# Mutating a nanobody against a bacterial PBS lyase

A lone tryptophan is the landmark of this site on a bacterial PBS lyase. It sits in a helical patch that mixes leucines and a methionine with acidic side chains, bordered by loops and a strand. The binder is a 113-residue nanobody.

Target sequence: MGLILFPAYRESEKPRCPFCGQPFGRPPEIKPKYEGDFYKWVCPCGAVGAYDTTGHNLGDALMEAIAFAYDDDWEKALAMEADKDYEIKYLDSYHAGDHRVLGGKTYKSGLGAFVFVKLKNLKFLH

Starting nanobody: QVQLQESGGGLVQAGGSLRLSCAASGNTFSNDVMGWYRQAPGKEREFVAAILSNGRALYADSVKGRFTISRDNAKNTVYLQMNSLKPEDTAVYYCASILKGYWGQGTQVTVSS

Every structure and outcome here is a computer prediction, and none comes from a binding experiment. Residues are numbered sequentially along each chain, without an antibody numbering scheme. Each mutant is built from, and compared with, the best design so far, called the current lead. The first lead is the starting nanobody, which the model cannot place reliably on the target.

## I98Y

The mutation I98Y, in the nanobody's CDR3, is predicted to improve binding. Where the isoleucine version has no dependable placement, the tyrosine rests against the target's helical M63. A flexible methionine side chain fits well against an aromatic ring, which may give the loop a foothold. This mutant becomes the current lead.

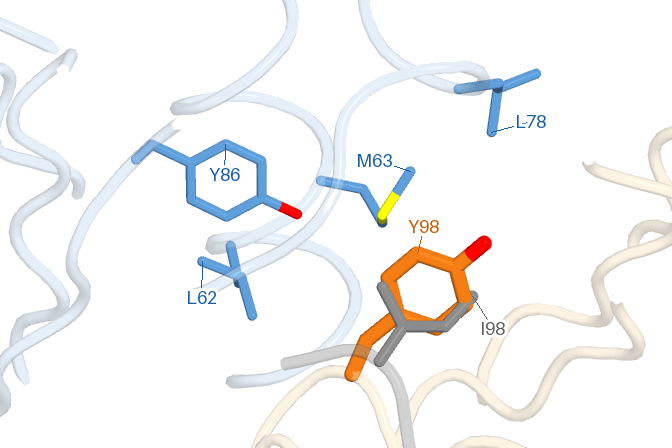
I98Y near target L62, M63, L78 and Y86, with the old binder laid onto the new pose; in close-ups, the old side chain is gray, the new one orange and target residues blue. The close-ups each come from a single predicted structure, whose polar contacts are dashed; the discussion ignores those that don't recur across predictions.

## N54Y

In CDR2, N54Y is predicted to impair binding. The asparagine lies against target E35, but with tyrosine the complex becomes uncertain. A bulky ring may be hard to accommodate beside this acidic residue. The lead keeps N54.

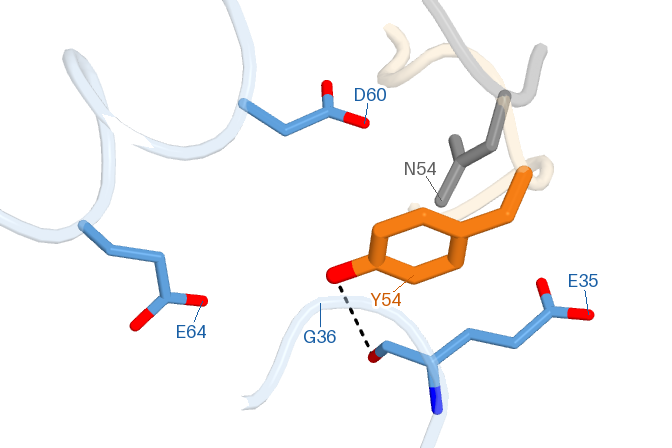
N54Y with target E35, G36, D60 and E64.

## V33S and R56K

Together, V33S in CDR1 and R56K in CDR2 are predicted to impair binding severely. In the lead, V33 covers target G59 and M63, while R56 forms a salt bridge with target E35. The mutant has no reliable pose. Serine gives up nonpolar surface and lysine changes the geometry of the charge, so either could be responsible. Neither is kept.

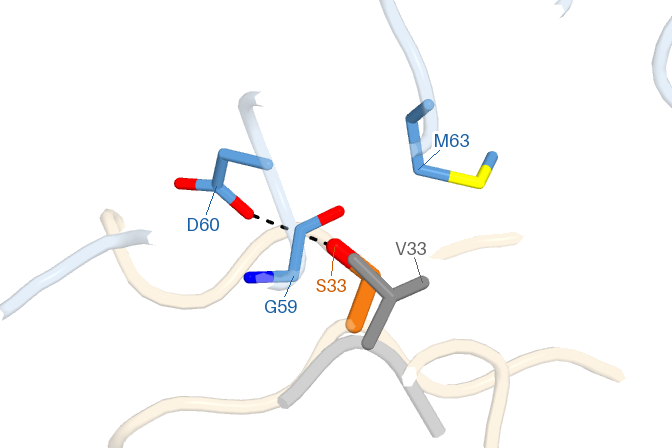
V33S with target G59, D60 and M63.

## L99K

L99K, in CDR3, is predicted to impair binding sharply. The nanobody's leucine touches the target's L58, and with lysine the model no longer finds a convincing complex. Bringing a charge up to a hydrocarbon surface probably costs hydration with little in return. L99 stays.

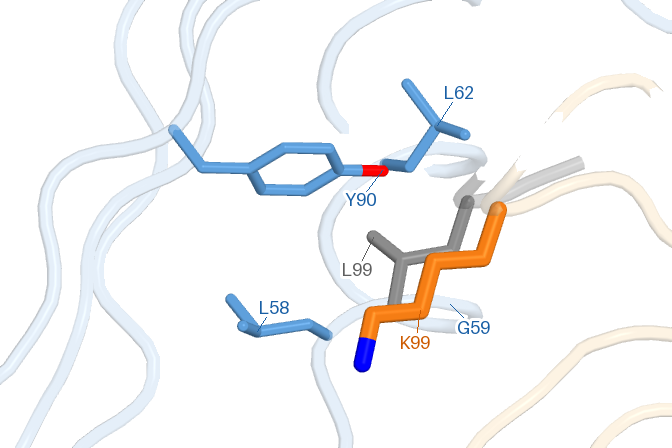
L99K with target L58, G59, L62 and Y90.

## V33F and Y98F

Pairing V33F with Y98F is also predicted to impair binding greatly. Both original residues touch target M63, with V33 reaching G59 as well, and the double mutant cannot be placed with confidence. A ring at 33 may crowd the helix, while phenylalanine at 98 lacks tyrosine's hydroxyl. The two effects cannot be separated, and the lead is unchanged.

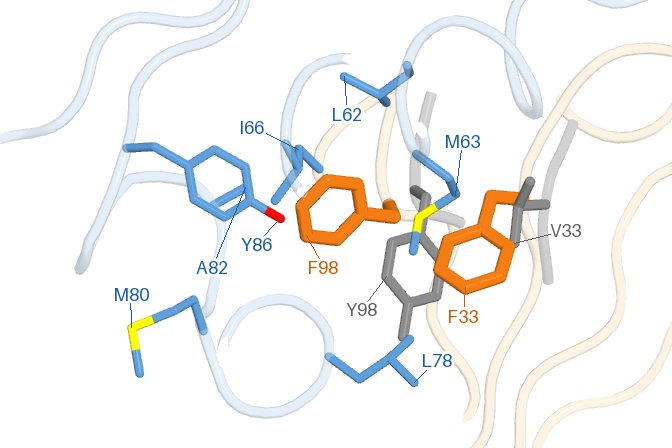
Y98F and V33F, laid onto the earlier design's pose, with target residues including L62, M63, L78 and Y86.

## S53L

The CDR2 mutation S53L is predicted to impair binding heavily. Serine hydrogen-bonds to target N57 and D60, and its backbone also bonds to D60. With leucine, no trustworthy pose remains. The larger, branched side chain may not fit where the loop comes so close to the target. The mutant is dropped.

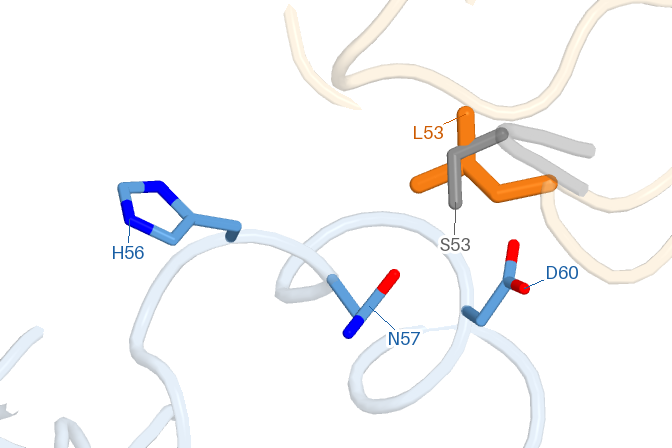
S53L with target H56, N57 and D60.

## L58H

Changing the nanobody's own residue 58 in CDR2, L58H, is predicted to improve binding. Histidine touches the same target residues as leucine did, the tryptophan W74 and nearby L78, and its flat ring may suit them better.

The surrounding fit changes too: nanobody V33 now meets target D60, F47 meets A79, and A50 meets L78. Nanobody N31 loses a hydrogen bond to the backbone of target G55. The current lead now carries I98Y and L58H.

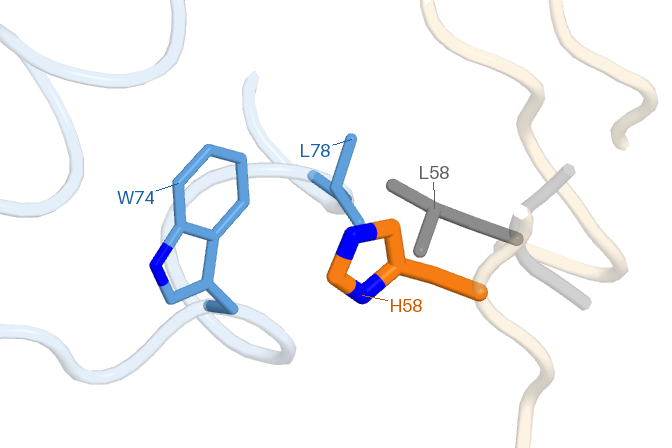
L58H with target W74 and L78.

## Y98E

Y98E is predicted to impair binding. In the current lead, Y98 lies against target M63 and L78, hydrogen-bonds to the L78 backbone, and bonds through its own backbone to target Y86. Glutamate retains only the L78 packing, plausibly because a carboxylate suits this nonpolar surface poorly.

The nanobody shifts, gaining bonds from N54 and R56 to target D37 but losing CDR1 contacts with target H56 and G59. Y98 is retained.

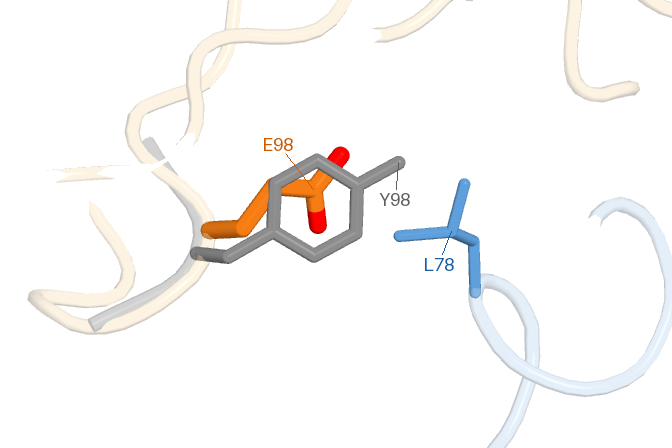
Y98E with target L78, the old binder laid onto the new pose.

## N54I and Y98W

Combined, N54I and Y98W are predicted to impair binding. Isoleucine preserves the backbone hydrogen bond from position 54 to target D60. Tryptophan spreads over target L62, M63, I66 and L78 but makes neither of tyrosine's hydrogen bonds.

The pose moves, adding a salt bridge from R56 to target D37 while CDR1 loses its hold on target H56 and G59. Broader contact at one position can evidently come with losses elsewhere, though neither mutation is isolated here. The lead stands.

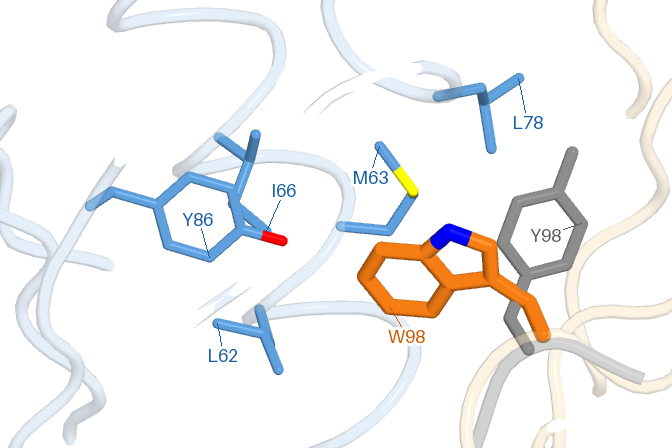
Y98W with target L62, M63, I66, L78 and Y86, the old binder laid onto the new pose.

## R56K

Alone, R56K is predicted to leave binding essentially unchanged. In this lead, neither arginine nor lysine touches the target consistently, and both are positive. That points toward V33S as the problem in the earlier pair, though only tentatively, since R56 had a salt bridge in that earlier lead. Arginine stays.

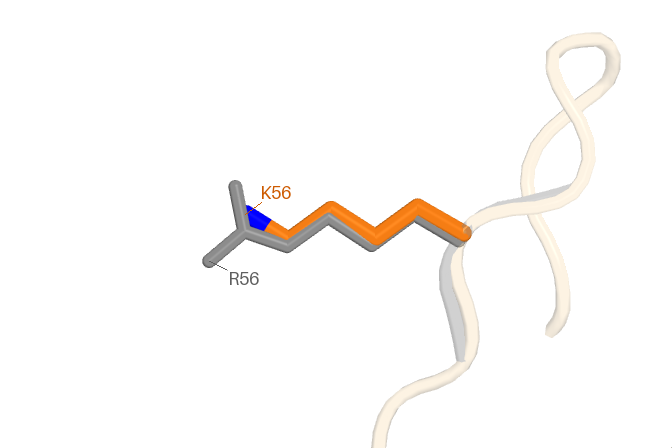
R56K, with no target residue near enough to draw.

## Y98M

With Y98M, the mutation is predicted to impair binding markedly. Methionine only grazes target L62, M63, L78 and Y86, replacing tyrosine's packing and hydrogen bonds. Nanobody N31, V33 and L52 lose contact with target H56, D60 and W74, respectively, although D61 gains a backbone hydrogen bond to target E75. Nonpolar character alone seems insufficient at 98, so the tyrosine remains.

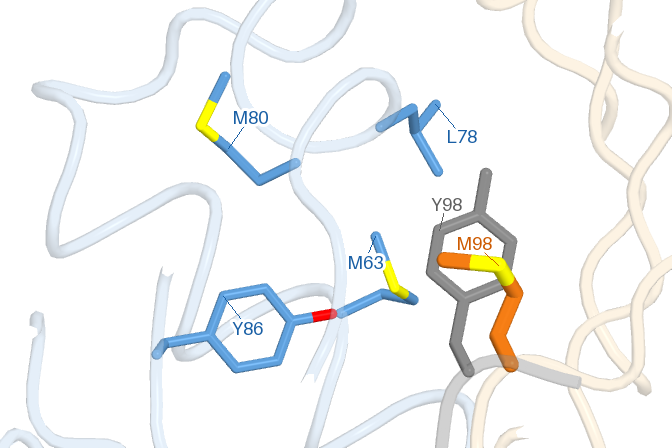
Y98M with target M63, L78, M80 and Y86.

## N31L

N31L, in CDR1, is predicted to impair binding. Like asparagine, leucine leans on target H56 and keeps a backbone-to-backbone hydrogen bond with G59. Nanobody V33 loses its contact with target D60, but the contacts offer little further explanation. The lead keeps N31.

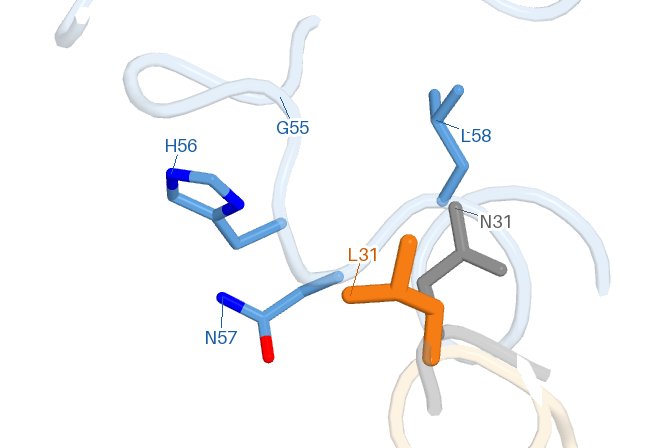
N31L with target G55, H56, N57 and L58.

## L52K and H58F

Two CDR2 mutations, L52K and H58F, are together predicted to impair binding substantially. Both positions lose contact with target W74, leaving lysine against D60 and phenylalanine against L78. Nanobody A50 also leaves target L78, and the hydrogen bonds from S53 to target N57 and from N54 to target D60 disappear. Uncovering the tryptophan is a plausible cause, but the blame cannot be divided. Both mutations are discarded.

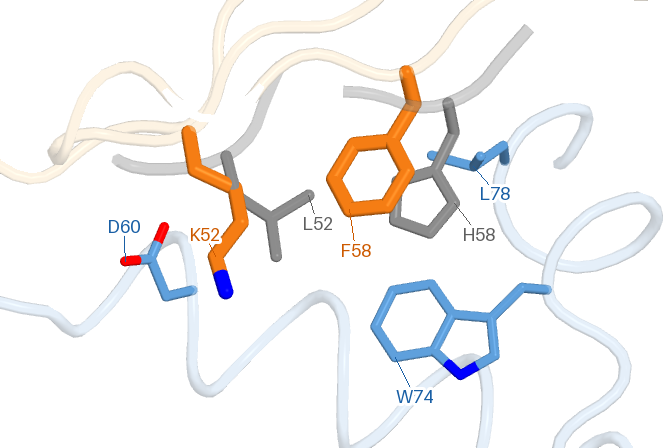
H58F and L52K with target D60, W74 and L78.

## D32M and Y98L

D32M in CDR1, paired with Y98L, is predicted to impair binding. Aspartate only brushes target G59, and methionine finds no lasting partner. Leucine at 98 skims target M63 and L78 without tyrosine's hydrogen bonds. As the nanobody shifts, L99 reaches target M63, but CDR1 contacts with target H56, G59 and D60 are lost. This resembles other replacements of Y98, although D32M may contribute. Neither carries forward.

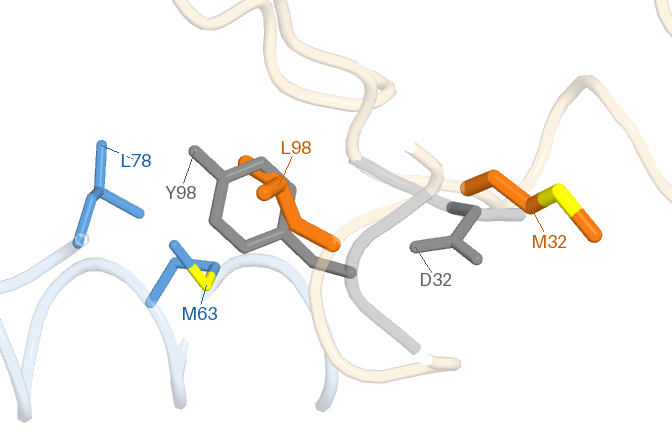
Y98L and D32M with target M63 and L78, the old binder laid onto the new pose.

## S53A and L99P

The pair S53A and L99P is predicted to improve binding. Alanine gives up serine's side-chain hydrogen bonds but keeps the backbone bond to target D60. Proline stays against target L58 and G59, without leucine's reach to L62 and I88.

Nanobody D61 gains a backbone hydrogen bond to target E75. Meanwhile, N31 and Y98 lose their hydrogen bonds to the backbones of target G59 and L78, and R45 loses a salt bridge with target E81. These contacts do not explain the gain. Proline might stiffen CDR3 in a useful shape, but neither mutation is tested alone. Both join the current lead.

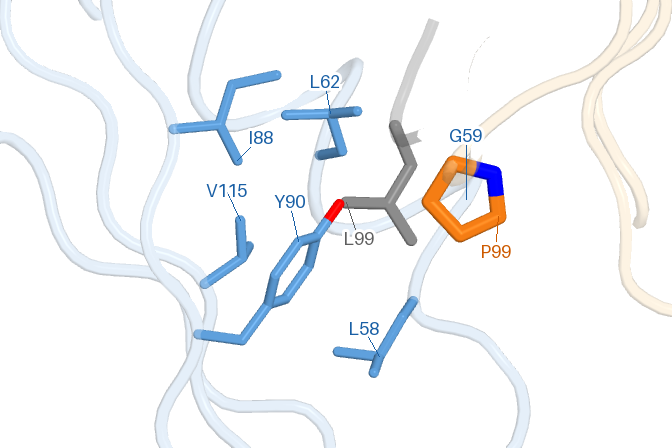
L99P with target L58, G59, L62, I88, Y90 and V115.

## T28N

T28N, in CDR1, is predicted to make little difference to binding. Neither residue engages the target steadily, so exchanging one small polar side chain for another probably leaves the interface alone. T28 stays.

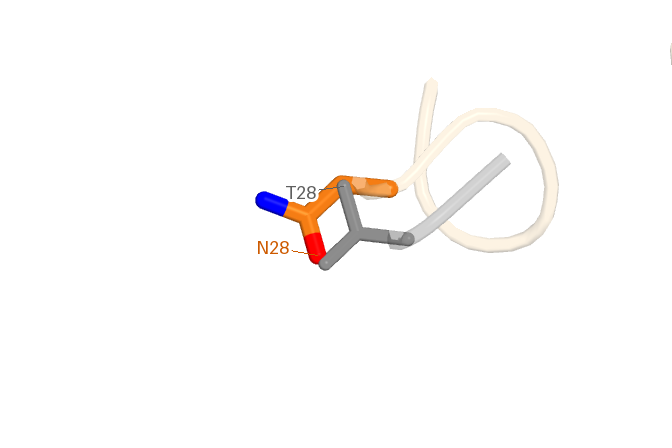
T28N, with no target residue within drawing range.

## R56D and P99K

Making R56D and P99K together is predicted to impair binding drastically. In the current lead, R56 forms a salt bridge with target D37, which the like-charged aspartate cannot replace. Lysine at 99 keeps contact with target G59 and gains a backbone hydrogen bond to Y90, but loses target L58.

The bonds from nanobody N31, R45 and Y98 that vanished with S53A and L99P return, yet do not rescue the mutant. The result echoes L99K, though the charge reversal could matter as much. The lead is unchanged.

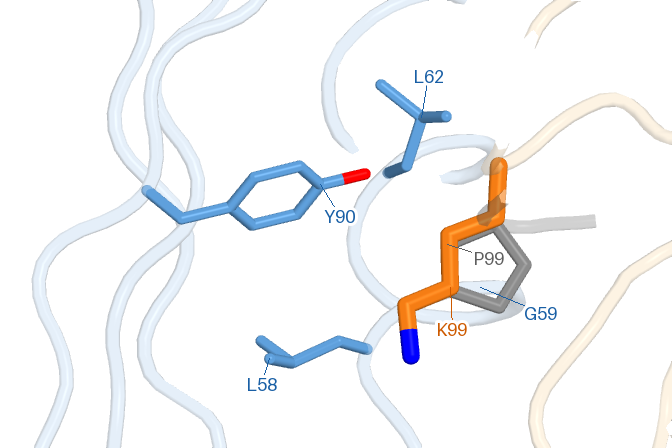
P99K with target L58, G59, L62 and Y90.

## The resulting design

The best design carries S53A, L58H, I98Y and L99P. These mutations are predicted to improve binding greatly over the start, and the modelled interface is moderately confident.

Final nanobody: QVQLQESGGGLVQAGGSLRLSCAASGNTFSNDVMGWYRQAPGKEREFVAAILANGRAHYADSVKGRFTISRDNAKNTVYLQMNSLKPEDTAVYYCASYPKGYWGQGTQVTVSS

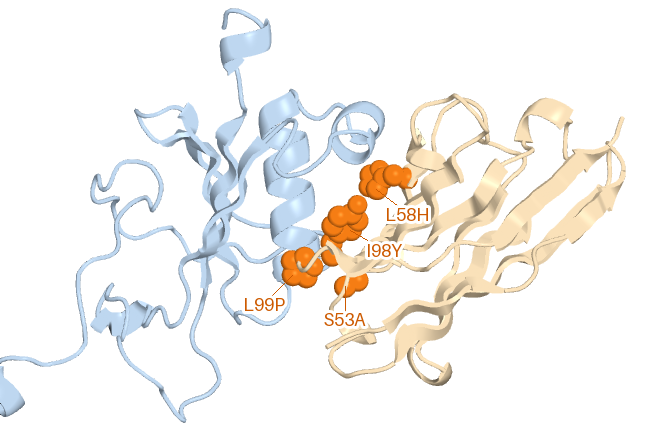
The final complex, with the target pale blue, the binder pale orange and side chains that differ from the start as orange spheres.

## What this target wants from a binder

The predictions favor covering the target's nonpolar helical surface. Nanobody L52 and H58 meet target W74, while H58, A50 and framework F47 cover target L78. Framework Y37 hydrogen-bonds to the L78 backbone. Around target G59 and M63, the favored set is a compact valine at 33, tyrosine at 98 and proline at 99, with asparagine at 31 against target H56. Tyrosine outperforms every alternative tried at 98, although several were tested only in pairs.

The acidic residues appear to call for close backbone approach and a complementary charge. Target D60 takes backbone hydrogen bonds from nanobody positions 53 and 54, where a small residue and asparagine, respectively, fare best. Nanobody R56 pairs with target D37. Framework A60 and D61 meet target E75, although D61 brings a like charge close to it.

The predictions argue against bulk at 53 or 54, lysine at 99, glutamate at 98, and changes that uncover target W74 or pull CDR1 away. They also caution against judging a mutant by its new bonds, since the design with the best predicted binding gives several up.